# A nanobody against a Prosthecochloris START domain

The target was a START domain-containing protein from Prosthecochloris.

Target sequence: MTEAQGSGDAGHELHLFDDIQWDFRVEHKDIRVYSAPLEESGLLGFRGVVSFQADLKKLVGLFHDTDSYHRWVHQLSSMKLLERGEGLRYVMQQVINAPWPLPPREMIVRTSLAEAGEDAIAVFMISDPDFLPRDTRYCRVERTFGKWVFEPLENRSIRITFMMFVDPGPDIPASIANTAMFEVPFYSLQKLRRLAQDDSYQPAFPDEISRYLMIE

Starting nanobody, numbered sequentially along the chain: QVQLQESGGGLVQAGGSLRLSCAASGRTDSVNTMGWFRQAPGKEREFVAAINLVLDLTNYADSVKGRFTISRDNAKNTVYLQMNSLKPEDTAVYYCAAGDGILSRRGIDYWGQGTQVTVSS

Predicted structure:
């Protein structure tokens, strides 16, 4: 067994969340939210799904435009790009609001983009909590992982699936953490949809991705 | 902006029940979550319960789970906290809070004035 050792590559991440039996929770404004137990701690993973007419290149550009993440990432208080690489291989410091009166959570995440089937792409996010020294202003998230999947459909529609798990630290009880995390896929997908449909927002598309992964 | 008015506090014997209400008035279009916090003398204010008004999701502090129920009146921007099986440890000033999202420090836009709950042994 070598999941953490030799299997940390992008090929291993393609199967992240694949064997999860998701429990439906709510549908509102065409956004469906699901949850599943992923760990013994009582913390849940969450899945959000939405479909709408969208431009795949614009969606990739939205992830490339890290300066605009505050416009759609739910509860994002601040964001700093620490490392930029091709294929959306970024390291980012994200500070996320926490329930009052707790200190904000700090996530250090590595992202990457890969093909996910014939016409789909995925963006992975994996915590790298030792990338920066600890900062007493924040509670460092030690473990988080996530997967965005973008699947072209008919009629120029794209189905967007967002799956995520966050361990927010010991001072947030699981029941509170699970409710807070339930909101993340819903509001993030809602804001992402609004931004994706905003004709005045035109993020740059990183051209190396078209050569590397997909048509269009 | 938004005004929050609590009611329903009082003195009750251990094992008894109370129902708190919090009515939101004014420009409530930016409020998607309402909840309750409490503060006992000499202690920090702590979370009790919240309800997301858009998603109808509820959440409870472990210390009150199974005893307290948060609910809402969809027509009136009012939330209720039904408190059953009350214990002396539940004695506190109970505050209504409202805001966007998870009721974080940045997400709480409004606080009520508080209502006293006293549970006698």
């Amino acid at each position: 067994m070598t999941e953490a050792q030799g299997s940390g590559d992008a090929g291993h991440e393609l199967h992240l969340f694949d064997d999860i039996q998701w429990d439906f929770r709510v549908e509102h404004k065409d956004i469906r939210v699901y949850s599943a137990p992923l760990e013994e701690s009582g913390l849940l993973g969450f899945r959000g799904v939405v479909s709408f007419q969208a431009d795949l290149k614009k969606l990739v550009g939205l992830f490339h435009d890290t300066d605009s993440y505050h416009r759609w990432v739910h509860q994002l208080s601040s964001m700093k790009l620490l490392e930029r690489g091709e294929g959306l291989r970024y390291v980012m410091q994200q500070v996320i609001n926490a329930p009052w009166p707790l200190p904000p959570r700090e996530m250090i995440v590595r992202t990457s983009l890969a093909e996910a089937g014939e016409d789909a792409i995925a963006v992975f996010m994996i915590s790298d909590p030792d990338f920066l020294p600890r900062d007493t202003r924040y509670c460092r998230v030690e473990r988080t992982f996530g997967k965005w999947v973008f699947e072209p459909l008919e009629n120029r529609s794209i189905r967007i699936t967002f799956m995520m798990f966050v361990d927010p630290g010991p001072d947030i009880p699981a029941s509170i953490a699970n409710t807070a995390m339930f909101e993340v896929p819903f509001y993030s997908l809602q804001k992402l949809r609004r931004l994706a449909q905003d004709d005045s927002y035109q993020p740059a598309f990183p051209d190396e991705i078209s050569r590397y992964l997909m048509i269009e | 902006q938004v005004q929050l008015q609590e009611s329903g506090g009082g003195l009750v014997q251990a094992g008894g029940s109370l129902r708190l209400s919090c009515a939101a008035s004014g420009r409530t279009d930016s409020v998607n979550t309402m909840g309750w916090f409490r503060q006992a003398p000499g202690k920090e204010r702590e979370f009790v319960a919240a309800i997301n008004l858009v998603l109808d999701l509820t959440n409870y502090a472990d210390s009150v789970k199974g005893r307290f129920t948060i609910s809402r009146d969809n027509a009136k921007n009012t939330v209720y906290l039904q408190m059953n099986s009350l214990k002396p440890e539940d004695t506190a000033v109970y505050y209504c809070a409202a805001g966007d999202g998870i009721l974080s420090r940045r997400g709480i836009d409004y606080w009520g004035q508080g209502t006293q709950v006293t549970v006698s042994s």

All structures and binding effects described here were inferred by computation, and none was measured.

## CDR2 and the target helix

The first trial changed binder Asn52→Asp, and the nanobody was predicted to bind more avidly than the starting design. Asn52 had hydrogen-bonded to target Glu183 and Tyr187. Aspartate kept the bond to Tyr187 and also packed against it, as did binder Asn32. Binder Leu55 and Ser104 gained contacts, while Asp62 lost a hydrogen bond. The closer fit perhaps outweighed placing a negative charge beside Glu183, and this design became the incumbent.

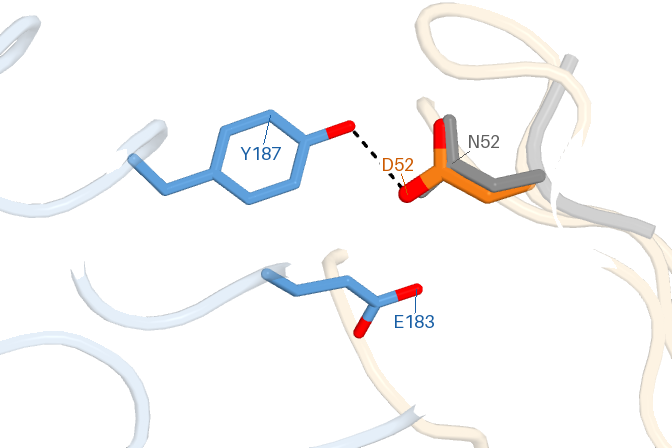
Asn52→Asp, with the old side chain gray, the new one orange, and target Glu183 and Tyr187 blue. Here and below, any dashes link polar atoms that lie close in one sampled model; the text goes by what most predictions agree on, which may be fewer bonds.

## The hydrophobic contacts of CDR2 and CDR3

Leu103→Met left predicted binding about level with the incumbent's and was not retained. Leu103 had formed a backbone-to-backbone hydrogen bond with target Trp100. Methionine only grazed that residue, and binder Ile102 lost its packing against target Pro99, apparently at little cost.

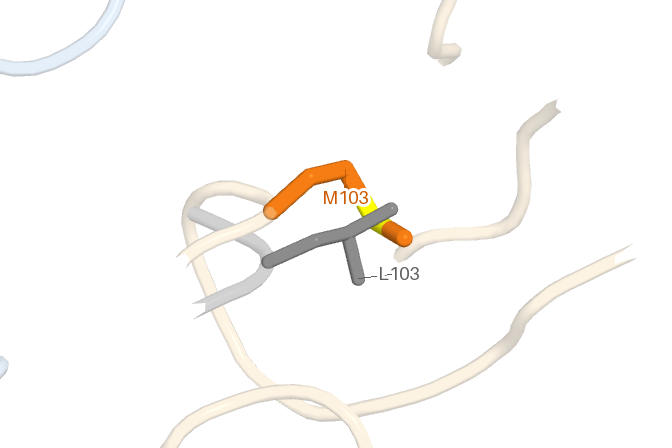
Leu103→Met, with no target residue near enough to be drawn.

Carrying Leu55→Trp, the binder was expected to attach far less firmly. Leucine had nestled among Phe182, Glu183, Phe186 and Tyr187 on the target helix. The tryptophan variant could not be placed reliably on the target, which suggested that the indole was too bulky for this largely aromatic patch. Leucine stayed.

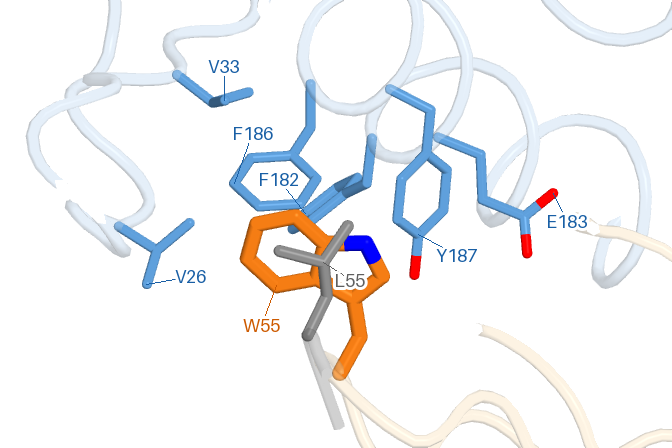
Leu55→Trp among target Val26, Phe182, Glu183, Phe186 and Tyr187.

A variant combining Asn32→Val, Thr33→Tyr and Ile102→Met was set against the incumbent, and its modelled binding was inferior. In CDR1, Val32 largely lost the contact with target Tyr187, while Tyr33 reached target Thr179 and Glu183. Met102 kept isoleucine's packing against target Ala98, Pro99 and Ala180 but lost Gln75. The contacts recently gained by binder Leu55 and Ser104 also disappeared. No single change could be blamed, and all were dropped.

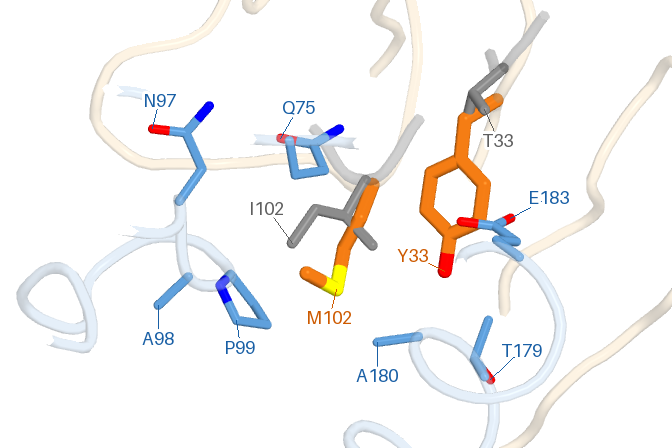
Ile102→Met and Thr33→Tyr near target Gln75, Ala98, Pro99, Thr179, Ala180 and Glu183.

With Ile102→Arg, the nanobody was predicted to bind far less avidly. Isoleucine had lain against target Gln75, Ala98, Pro99 and Ala180, a mostly nonpolar surface between loops and helix. No dependable complex emerged with arginine, whose long, charged side chain was probably costly to bury there. The incumbent stood.

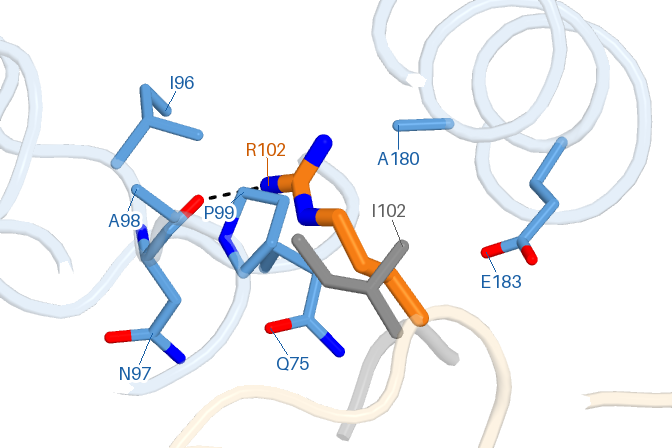
Ile102→Arg beside target Gln75, Ala98, Pro99 and Ala180.

Leu55→Phe with Asp100→Ala came out far worse than the incumbent in computed binding and was discarded. The pair replaced the leucine on the target helix and removed the carboxylate that had formed a salt bridge with target Lys191. The model gave no reliable arrangement, so possible crowding by the ring could not be separated from loss of the charge.

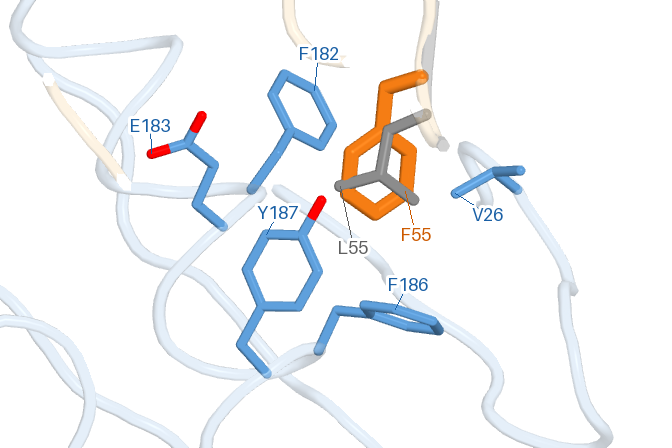
Leu55→Phe with target Val26, Phe182, Glu183, Phe186 and Tyr187.

## CDR3 along the target's Trp100 loop

Carrying Leu103→Phe, the binder was expected to attach more firmly. Both residues made the same backbone hydrogen bond with target Trp100, so the contacts did not explain the gain. Phe103 joined Asp52 in the incumbent.

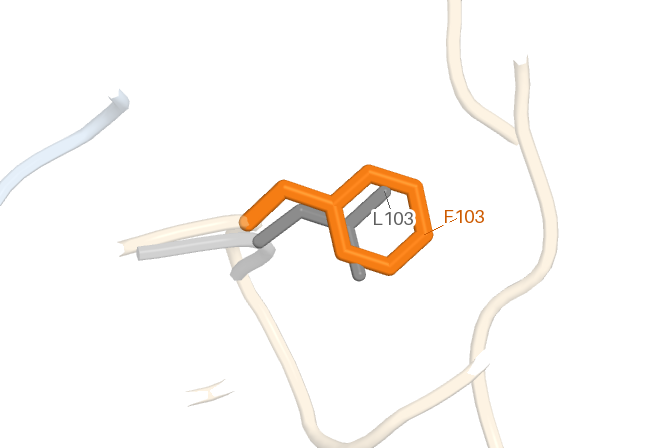
Leu103→Phe, with no target residue within drawing distance.

The Phe103→Lys variant was compared with this new incumbent, and its predicted binding was far inferior. Lysine preserved the backbone bond and added a salt bridge to target Glu183, and binder Trp111 came to rest on target Trp100. However, binder Ile102 lost its packing against target Pro99 and Ala180. The ion pair may have formed at the expense of more valuable nonpolar contact, and phenylalanine was kept.

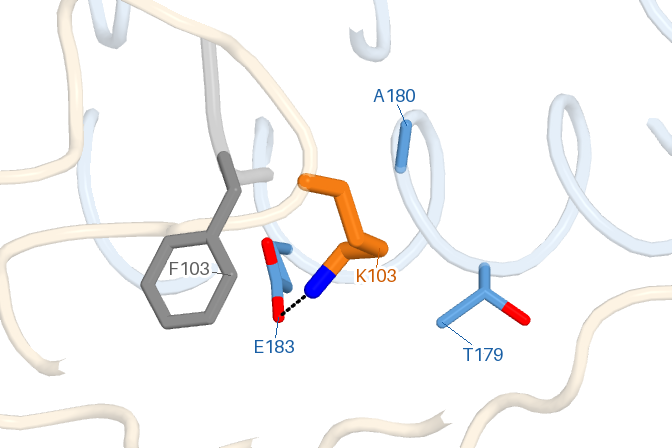
Phe103→Lys near target Thr179, Ala180 and Glu183.

With Ile102→His, the model suggested less avid binding. In the incumbent, isoleucine packed against target Pro99 and Ala180 and bonded through its backbone to Glu183. Histidine kept these contacts, extended the packing and added hydrogen bonds to target Gln75, Asn97 and Glu183. Those bonds perhaps failed to repay the cost of stripping water from a polar ring, and the change was rejected.

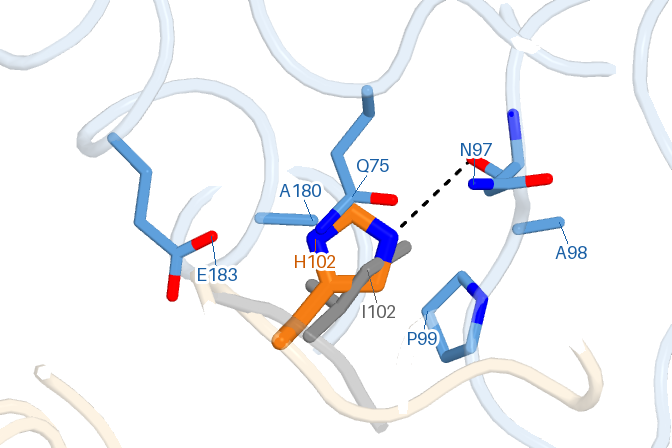
Ile102→His among target Gln75, Asn97, Ala98, Pro99, Ala180 and Glu183.

## The aromatic face of the helix

Leu55→Val made computed binding far worse than the incumbent's and was not adopted. Valine touched target Val26 and Phe182 but no longer reached Glu183 or Phe186. Taken with the larger replacements, this implied a site closely matched to leucine's length and shape.

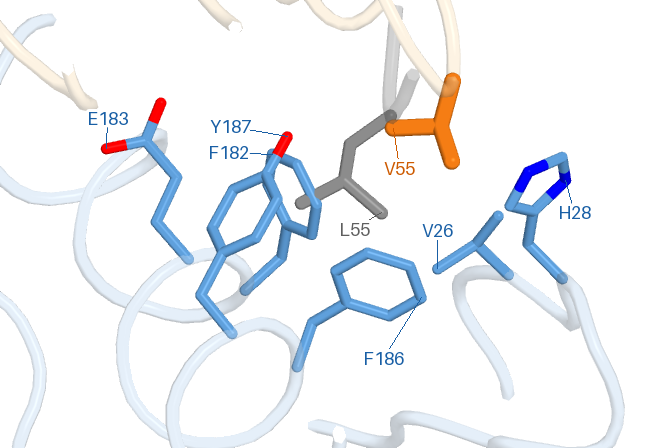
Leu55→Val with target Val26, Phe182, Glu183 and Phe186.

Carrying Leu55→Val, Ile102→Tyr and Arg105→Ile together, the binder was expected to attach far less firmly. Valine lost the same helix contacts as before. Tyr102 exchanged packing against target Pro99 for Gln75 and Glu183, and Ile105 gave up arginine's contact with target Trp100. Since valine alone had caused a large loss, the other changes could not be judged, and none was kept.

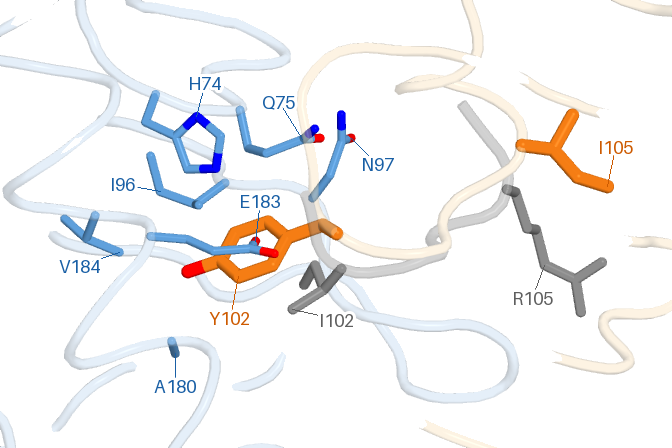
Ile102→Tyr and Arg105→Ile, with target Gln75, Asn97, Ala180 and Glu183.

## The charged residues of CDR3

The Asp100→Ser variant was set against the incumbent, and its modelled binding was much the same. Aspartate had made a salt bridge with target Lys191 and a backbone hydrogen bond to Gln75, whereas serine merely brushed Gln75. The bridge thus seemed dispensable, which cast suspicion on Phe55 in the earlier pairing with Ala100. Asp100 remained.

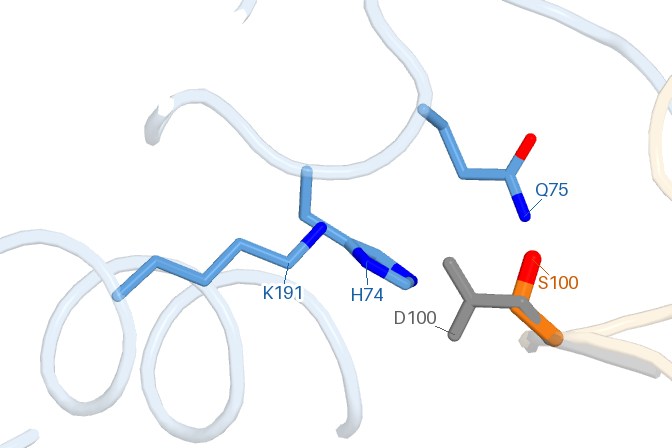
Asp100→Ser beside target His74, Gln75 and Lys191.

With Arg106→Asn, the nanobody was predicted to bind about as before. Arginine had hydrogen-bonded to the backbone of target Ser77, while asparagine found no lasting partner. That bond presumably contributed little, and the incumbent was unchanged.

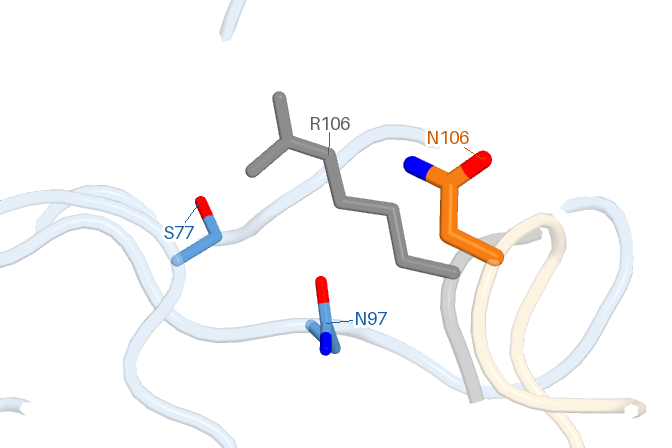
Arg106→Asn near target Ser77 and Asn97.

## The core of the interface and its rim

Val54→Ile, Ile102→Phe and Arg106→Gly together bettered the incumbent in computed binding. Ile54 packed against target His28 and Phe186, as valine had. Phe102 spread beyond Pro99 and Ala180 onto target Gln75, Asn97, Ala98 and Glu183. Gly106 lost the bond to target Ser77, and binder Asp100 lost its bond to Gln75. A nonpolar ring plausibly filled the site without histidine's desolvation cost, although the trial did not isolate it. All three changes were carried forward.

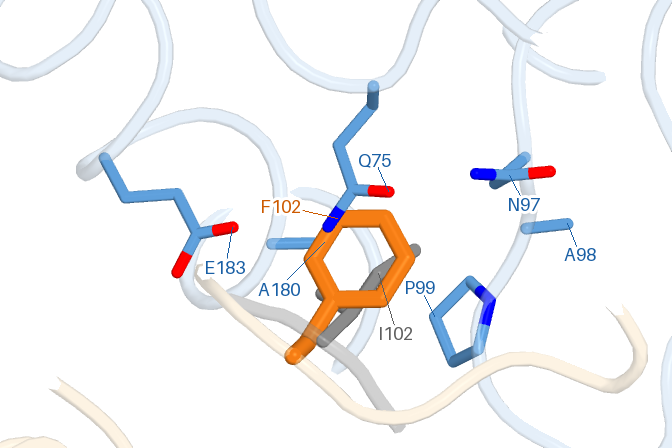
Ile102→Phe among target Gln75, Asn97, Ala98, Pro99, Ala180 and Glu183.

Carrying Thr33→Tyr, the binder was expected to attach far less firmly. Threonine had made no steady contact, whereas tyrosine packed against target Glu183 and hydrogen-bonded to it. Binder Ile54 gained contact with target Tyr187, but binder Phe102 lost its backbone bond to Glu183, and Ile108 left target Trp100. Tyrosine may have competed with CDR3 for the glutamate, and threonine was retained.

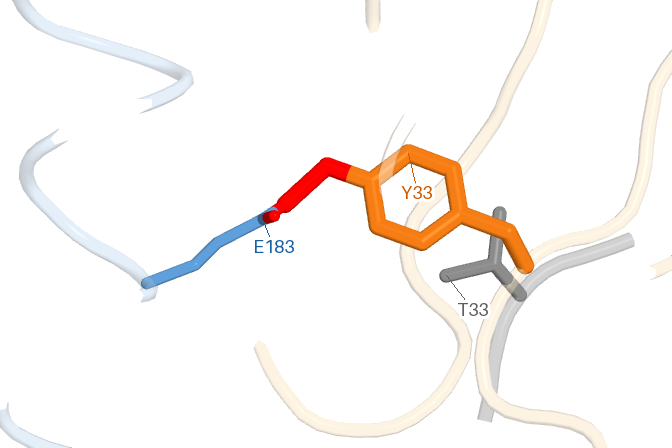
Thr33→Tyr beside target Glu183.

The variant with Asp56→Pro and Ile108→Pro was set against the incumbent, and its predicted binding was superior. Pro56 packed against target Val26, where aspartate had made no lasting contact, while Pro108 gave up isoleucine's contact with target Trp100. Binder Leu55 also reached Val26, and binder Arg105 shifted from Trp100 to target Pro103. Proline restricts the backbone and may have steadied either loop, but the two effects were not separated. Both changes were adopted.

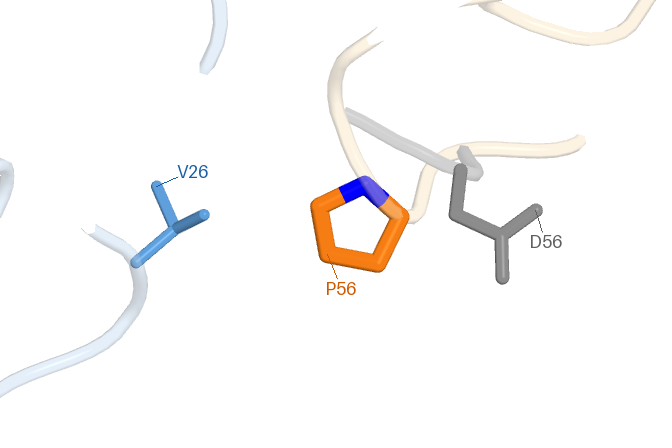
Asp56→Pro beside target Val26.

## The whole interface

The best design combined Asn52→Asp, Val54→Ile, Asp56→Pro, Ile102→Phe, Leu103→Phe, Arg106→Gly and Ile108→Pro. Its interface was modelled with confidence, and its predicted binding was far better than the starting design's.

Final sequence: QVQLQESGGGLVQAGGSLRLSCAASGRTDSVNTMGWFRQAPGKEREFVAAIDLILPLTNYADSVKGRFTISRDNAKNTVYLQMNSLKPEDTAVYYCAAGDGFFSRGGPDYWGQGTQVTVSS

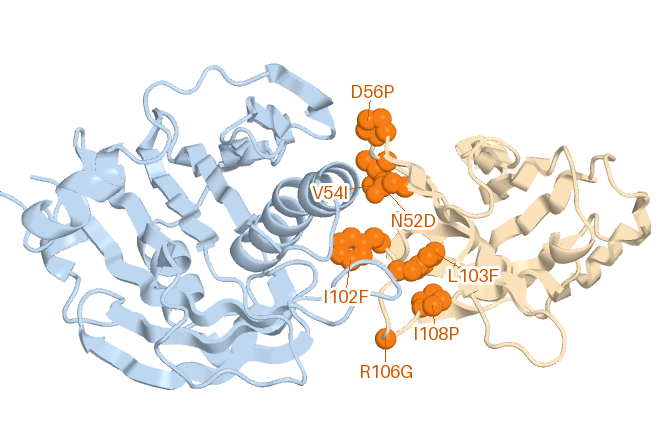
The final complex, with the target pale blue, the binder pale orange and the side chains that differ from the start as orange spheres.

The predictions favored two hydrophobic anchors. In CDR2, Leu55 fitted against target Phe182, Phe186 and Tyr187, flanked by nonpolar Ile54, Pro56 and Leu57, with Asp52 hydrogen-bonded to Tyr187. In CDR3, a nonpolar residue at 102, phenylalanine in the best design, lay between the target's Asn97–Pro99 stretch and Ala180. Phenylalanine was preferred at binder position 103, whose backbone paired with target Trp100.

The predictions disfavored smaller or bulkier residues at binder position 55, arginine or histidine at 102, lysine at 103 and tyrosine at 33, while the charges at 100 and 106 appeared optional. New side-chain bonds to target Glu183 repeatedly accompanied weaker predicted binding, so well-fitted nonpolar packing was a better guide than added polar contacts.